The target was a thioredoxin-like fold domain-containing protein from Kaistella carnis, possibly one domain of the full protein. Its site combined loops bearing exposed tryptophans with a partly hydrophobic helical surface, bordered by charged residues.

Target sequence: MSCKIILKNAAISALIFGSSWCSACPEELLQISGLYSKWKEQGVEVVFVSLDTDAEVFKNFVERFPFVSISDYKKWESSAVKNYHIFETPTIFFAG

Starting antibody Fv, heavy and light variable domains: VH: QVQLVESGGGVVQPGRSLRLSCASSGFTFDKGTIHWVRQPPGKGLEWVAFIHLIIDFSYYSDSVKGRFTISRDNSKNTVYLQMNSLRAEDTALYYCARASPSLETGSYLEYWGQGTLVTVSS VL: EIVLTQSPSSLSASVQDRVTITCRASQVVDSSLAWFQQKPGKAPKLLIYAASNLQSGVPSRFRGSGSGTDFTLTISSLQPEDFATYYCQQNFDGQQTFGGGTKVDIK

Numbering runs sequentially along each chain, without an antibody numbering scheme. All structures and binding effects here were computed, and none were measured.

In the starting model, heavy CDR-H2 lay against target P26, L30, V57, N60, F61 and R64. Heavy CDR-H3 ran past target S23 and A24 toward E88, while the light chain met target W21, K75 and W76. Each variant was built from, and compared with, the best design so far.

## Heavy L103I and E104R

Heavy L103I with E104R, both in CDR-H3, left predicted binding about the same. Heavy E104 had sat near the like charge of target E88, whereas arginine formed salt bridges with target E28 and E88. It also took over the backbone hydrogen bond to target T89 and the packing on P90, both lost at heavy 103. Gains and losses may have cancelled, and the starting design was kept.

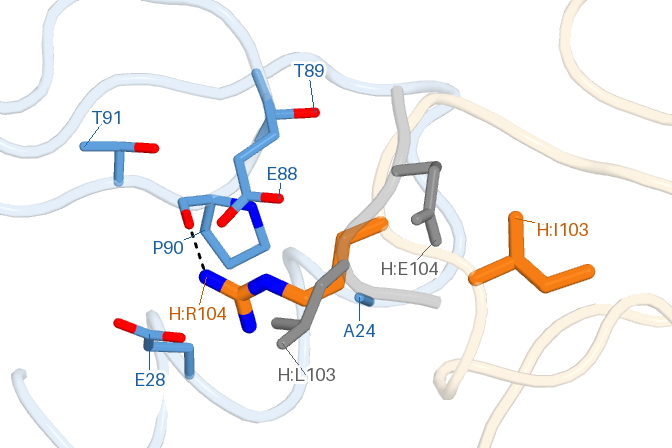
Heavy E104R and L103I near target E28, E88, T89 and P90, with old side chains gray, new ones orange and target residues blue. Only one of the repeated predictions is pictured each time, with dashes for its possible hydrogen bonds; a bond that most other predictions lack is treated as absent in the text.

## Heavy F57W and Y59F

The CDR-H2 pair heavy F57W and Y59F ranked worse. Tryptophan kept most of the phenylalanine's packing, reached target R64 and hydrogen-bonded to target N60, while heavy F59 still touched target V57. However, heavy D56 lost its backbone hydrogen bond to target R64, and light D93 lost its salt bridge to target K75. The larger ring may have disturbed the fit.

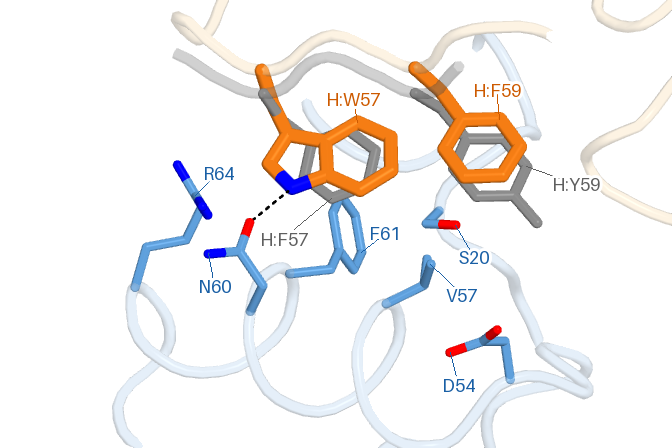
Heavy F57W and Y59F beside target S20, V57, N60, F61 and R64.

## Heavy D30S and P101S

Heavy D30S and P101S were computed to be roughly neutral. Heavy 30, in CDR-H1, had no steady target contact in either form. In CDR-H3, proline had packed on target A24, which serine only grazed, and nearby backbone hydrogen bonds to target S23 and T89 disappeared. Those contacts seemed dispensable, but neither mutation was kept.

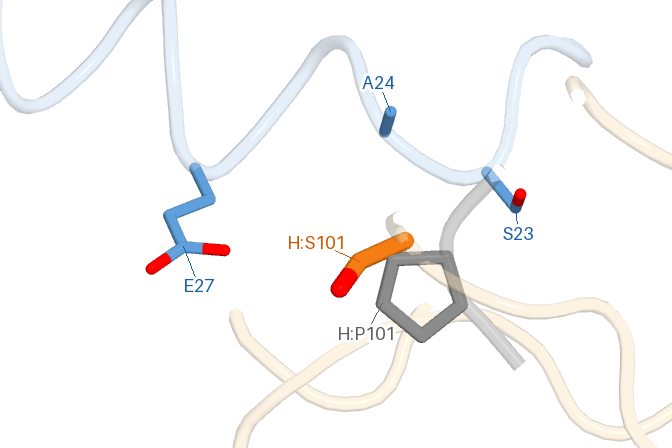
Heavy P101S near target S23, A24 and E27.

## Heavy A99D and E104K

With heavy A99D and E104K, the design was predicted to bind better. Alanine had hardly reached target S23, but aspartate hydrogen-bonded to it. Lysine only brushed target T89, yet it removed the negative charge beside target E88. Either change could have outweighed the losses, which included the salt bridge from heavy K31 to target E27. Both were carried into the new best design so far.

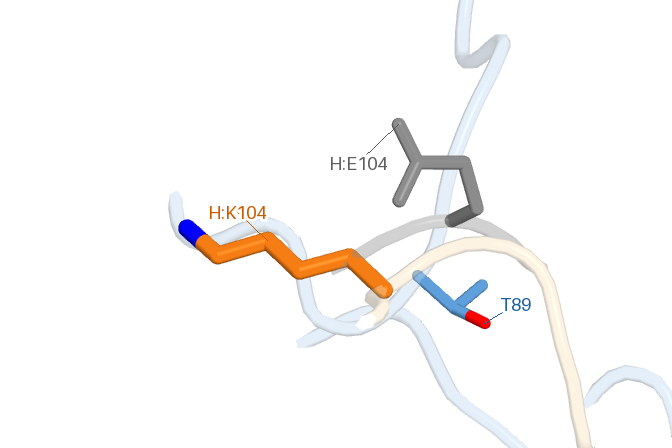
Heavy E104K near target T89.

## Heavy I55W and S107F

Heavy I55W with S107F was far inferior by the score, and the complex could not be modelled reliably. Heavy I55 had nestled among target P26, L30, F61 and R64, while heavy S107 had lightly touched target W21 and S23. Either aromatic ring might have been too bulky, though no new contacts could be trusted to show it.

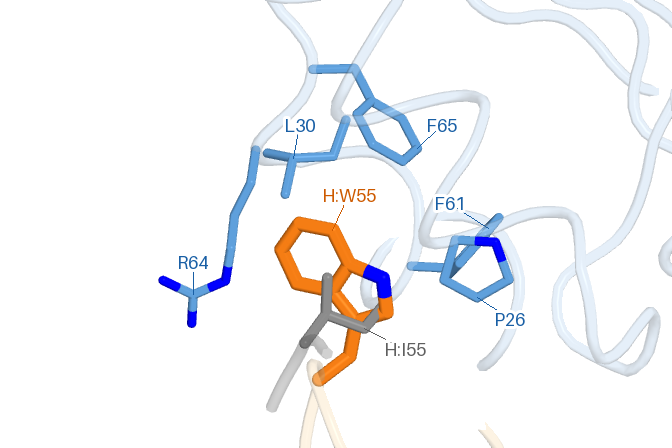
Heavy I55W with target P26, L30, F61, R64 and F65.

## Heavy D99S and K104E

Introducing heavy D99S and K104E was expected to reduce affinity. Serine did not maintain the hydrogen bond to target S23, and glutamate again placed a negative charge near target E88. Heavy K31 regained its salt bridge to target E27, evidently without compensating. The result supported keeping heavy D99 and K104 but did not separate their contributions.

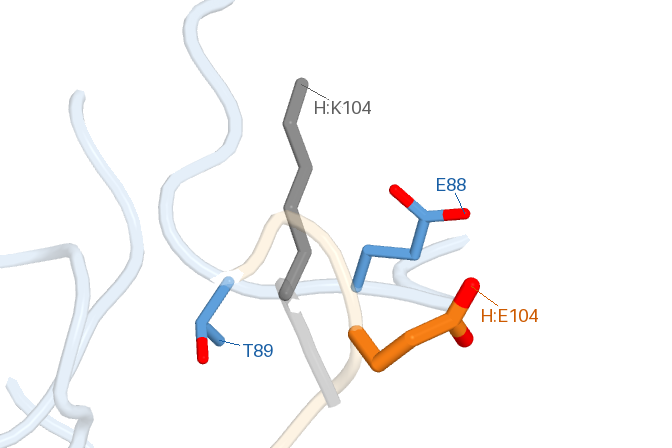
Heavy K104E near target E88 and T89.

## Heavy D99Q and light N91L

This variant, heavy D99Q with light N91L, was predicted to bind worse. Glutamine hydrogen-bonded to both the side chain and backbone of target S23, while light 91 lost its faint contact with target W21. The pose shifted, and heavy H52 lost its hydrogen bond to the target S20 backbone. The longer side chain at heavy 99 may have reached its partner at the expense of neighboring contacts.

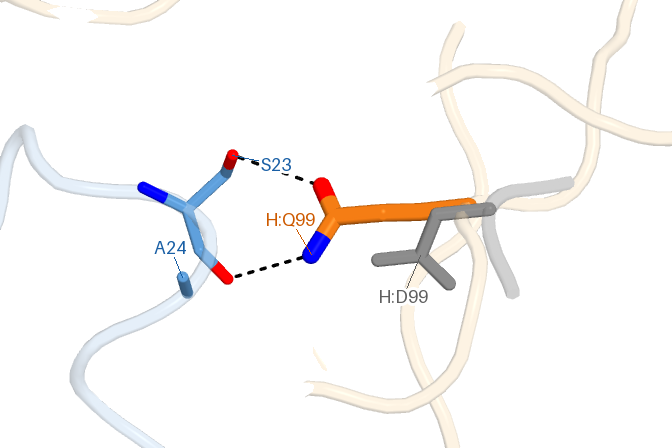
Heavy D99Q near target S23 and A24, with the old binder laid onto the new pose.

## Heavy I55A and light F92Q

Heavy I55A combined with light F92Q was computed to be unfavorable. Alanine only skimmed target P26, giving up the isoleucine's packing on target L30, F61 and R64. In CDR-L3, glutamine stayed against target K75 but replaced aromatic packing on target W76 with a hydrogen bond. Both mutations removed nonpolar surface from the interface, a plausible shared cost.

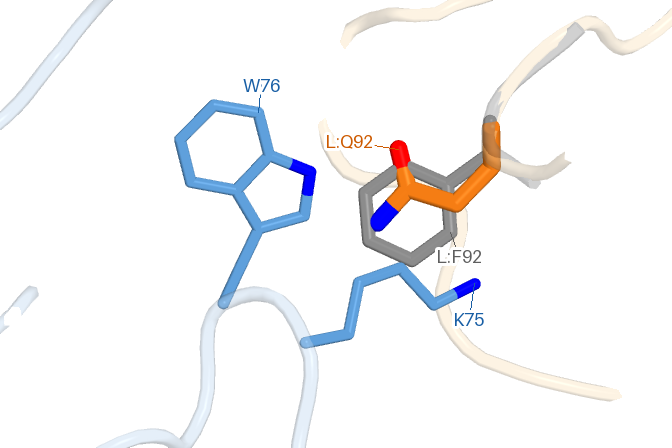
Light F92Q beside target K75 and W76.

## Heavy L103K and light G94P

Heavy L103K and light G94P together ranked better. Light G94 had scarcely met target W21, whereas proline packed against it and may also have stiffened CDR-L3. Heavy 103 went from grazing target S23 to having no steady contact, and heavy P101 settled onto target S23 and A24. The light proline offered the more direct explanation, although it was not tested alone. Both mutations joined the best design so far.

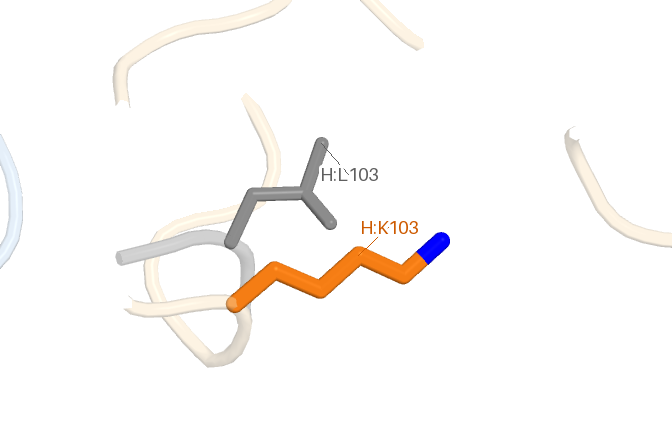
Heavy L103K, with no target residue close enough to be drawn.

## Heavy T33L and light P94W

The variant carrying heavy T33L and light P94W was predicted to bind far worse, and no dependable binding pose emerged. Heavy T33, in CDR-H1, had packed on target S23, and light P94 on target W21. Both replacements were larger, so crowding around this target loop was a possible cause.

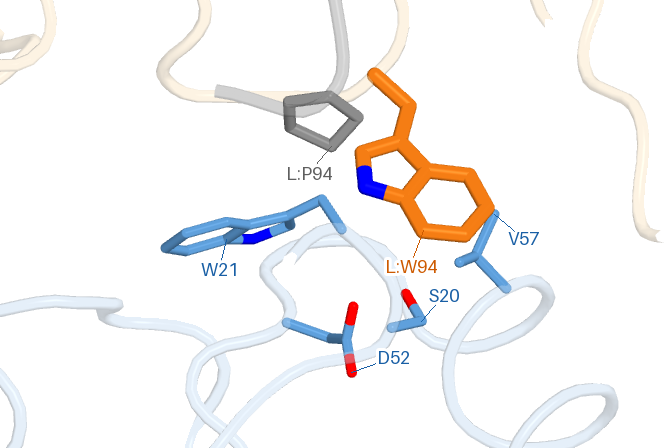
Light P94W with target S20, W21, D52 and V57.

## Heavy F57Y and light D93F

A large reduction in affinity was expected from heavy F57Y with light D93F. Tyrosine retained the packing on target S20, N60 and F61 and added R64. Light F93 lay against target K75 but could not replace the aspartate's salt bridge. That lost charge pair was the clearest change, though the added hydroxyl could also have been costly.

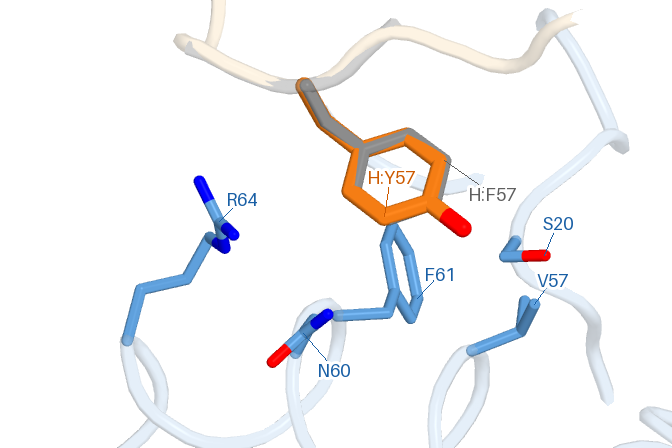
Heavy F57Y among target S20, V57, N60, F61 and R64.

## Heavy I54V and G106S

Heavy I54V plus G106S ranked about level with the best design so far, and neither was adopted. The smaller valine still packed on target P26 and L30. Serine made hydrogen bonds to target S23 and the A24 backbone, where glycine had made no steady contact, but heavy P101 lost its packing on those same residues. One way of holding this stretch appeared to substitute for another.

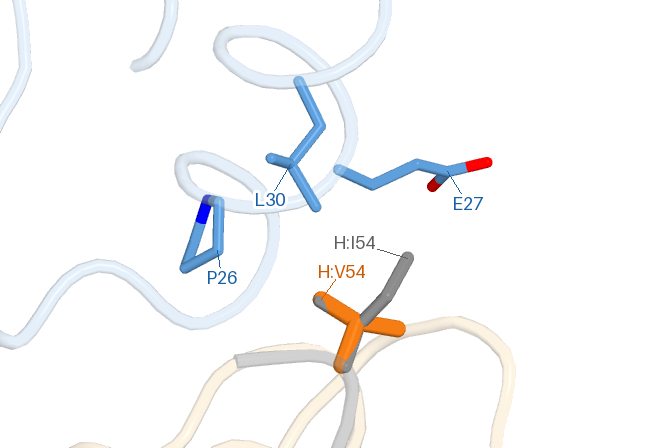
Heavy I54V beside target P26, E27 and L30.

## Heavy I54L and F57L

Two leucine mutations, heavy I54L and F57L, were inferior by the score. Heavy L54 kept target P26 and L30 and added E27, while heavy L57 kept target S20 and F61 but lost N60. Between them, heavy I55 slipped off target L30 and heavy D56 lost its backbone bond to target R64. Side-chain shape in CDR-H2 seemed to matter beyond hydrophobicity alone.

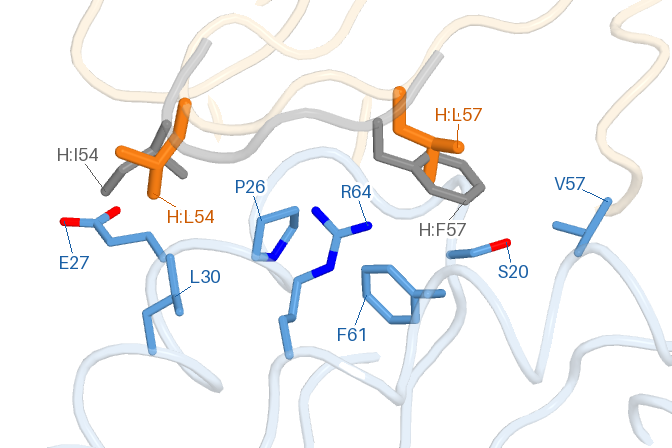
Heavy F57L and I54L with target S20, P26, E27, L30, F61 and R64.

## Heavy F57Y and light Q96K

Paired with light Q96K, heavy F57Y ranked worse. Tyrosine hydrogen-bonded to the target V57 backbone but left target S20, and light 96 remained only marginally in touch with target W21. Heavy D56 again lost its bond to target R64, and heavy P101 lost its packing. Every replacement of heavy F57 had been unfavorable in the predictions, suggesting that phenylalanine fitted best, though each came with another mutation.

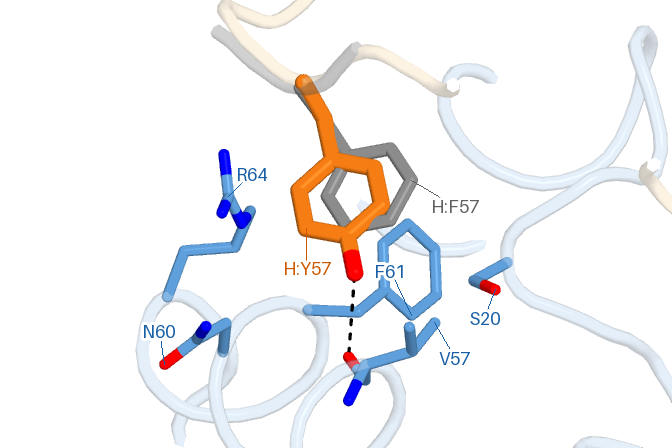
Heavy F57Y near target S20, V57, N60, F61 and R64.

## Heavy T105V and light P94L

Heavy T105V with light P94L was computed to be strongly unfavorable. Threonine had only brushed target E88, whereas valine packed on target W76 and T89. Leucine kept target W21 and also reached V57. These added contacts did not explain the drop. As with tryptophan at light 94, the site may have lacked room, or the loop may have needed proline's constraint.

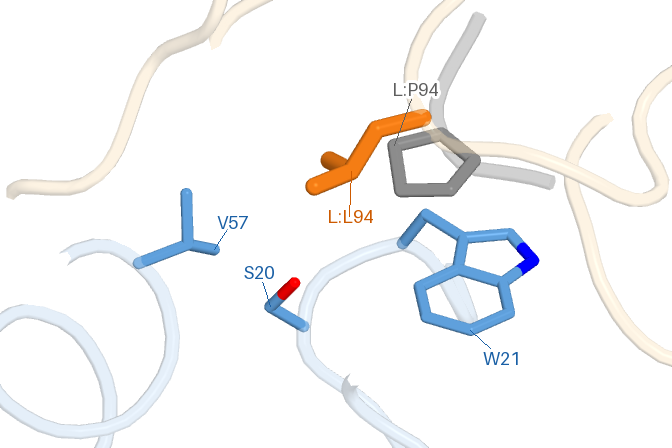
Light P94L beside target S20, W21 and V57.

## Heavy H52Y and D99G

The combination of heavy H52Y and D99G was predicted to bind worse. Tyrosine preserved the histidine's contacts with target S20 and P26 and added a hydrogen bond to the target C22 backbone. Glycine gave up the aspartate's bond to target S23, and heavy T33 and P101 also stopped packing there. A looser hold on target S23 was a plausible cause.

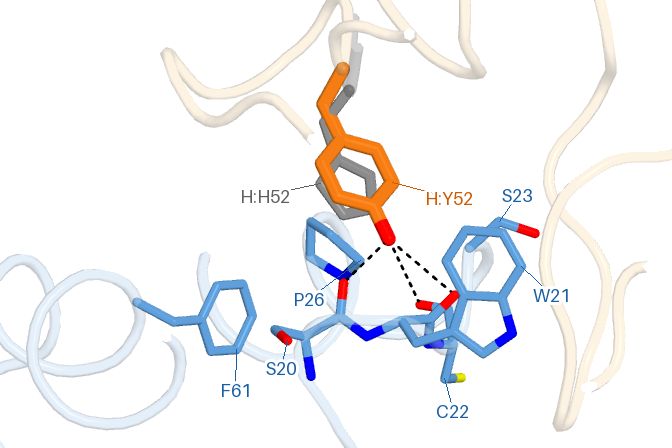
Heavy H52Y with target S20, W21, C22, S23 and P26.

## Heavy K31I and Y59F

Heavy K31I and Y59F were expected to reduce affinity. In CDR-H1, lysine had rested on acidic target E27, while isoleucine packed on target A24 instead. Heavy F59 kept target V57 and added S20 and W21. Losing a positive charge near target E27 may have hurt, but removing the tyrosine hydroxyl was also suspect, since both variants with heavy Y59F ranked worse.

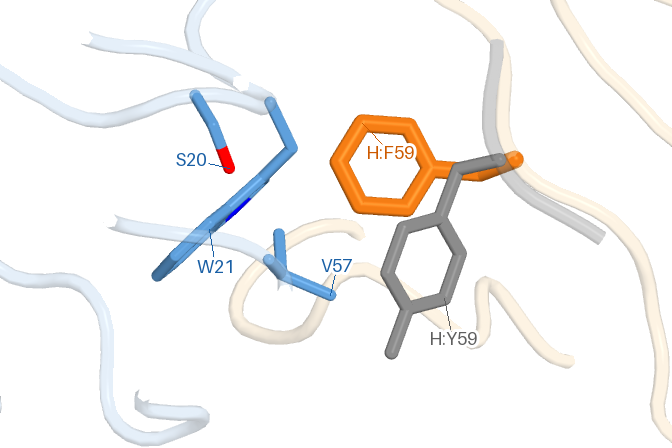
Heavy Y59F beside target S20, W21 and V57.

## The final design

The best design overall carried heavy A99D, L103K and E104K with light G94P. It was predicted to bind far better than the start, with moderate confidence in the modelled interface.

Final sequence: VH: QVQLVESGGGVVQPGRSLRLSCASSGFTFDKGTIHWVRQPPGKGLEWVAFIHLIIDFSYYSDSVKGRFTISRDNSKNTVYLQMNSLRAEDTALYYCARDSPSKKTGSYLEYWGQGTLVTVSS VL: EIVLTQSPSSLSASVQDRVTITCRASQVVDSSLAWFQQKPGKAPKLLIYAASNLQSGVPSRFRGSGSGTDFTLTISSLQPEDFATYYCQQNFDPQQTFGGGTKVDIK

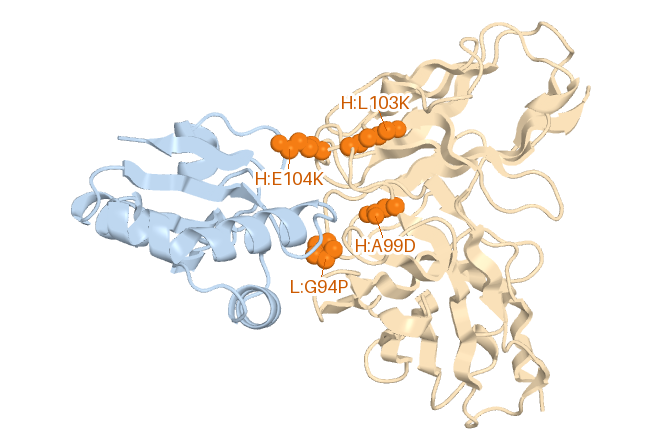
The final complex, with the target pale blue, the binder pale orange and side chains that differ from the start as orange spheres.

## What this target wants from a binder

The predictions favored a closely fitted hydrophobic CDR-H2 on the helical surface. This meant isoleucine at heavy 55 against target P26, L30, F61 and R64, and phenylalanine at heavy 57 against target S20, N60 and F61. Isoleucine or valine served at heavy 54, with heavy H52 and Y59 flanking the patch.

Around target W21 and S23, they favored compact side chains: proline at light 94, threonine at heavy 33 and a hydrogen-bonding aspartate at heavy 99. Light F92 supplied aromatic packing on target W76. Charges were best kept complementary, with light D93 at target K75, heavy K31 near target E27 and no acid at heavy 104 near target E88.

The predictions argued against enlarging heavy 33, heavy 55 or light 94, shrinking heavy 55, and removing the acid at light 93. Because the mutations came in pairs, these single-position preferences remained inferences. Extra contacts alone were a poor guide, particularly when they displaced existing ones.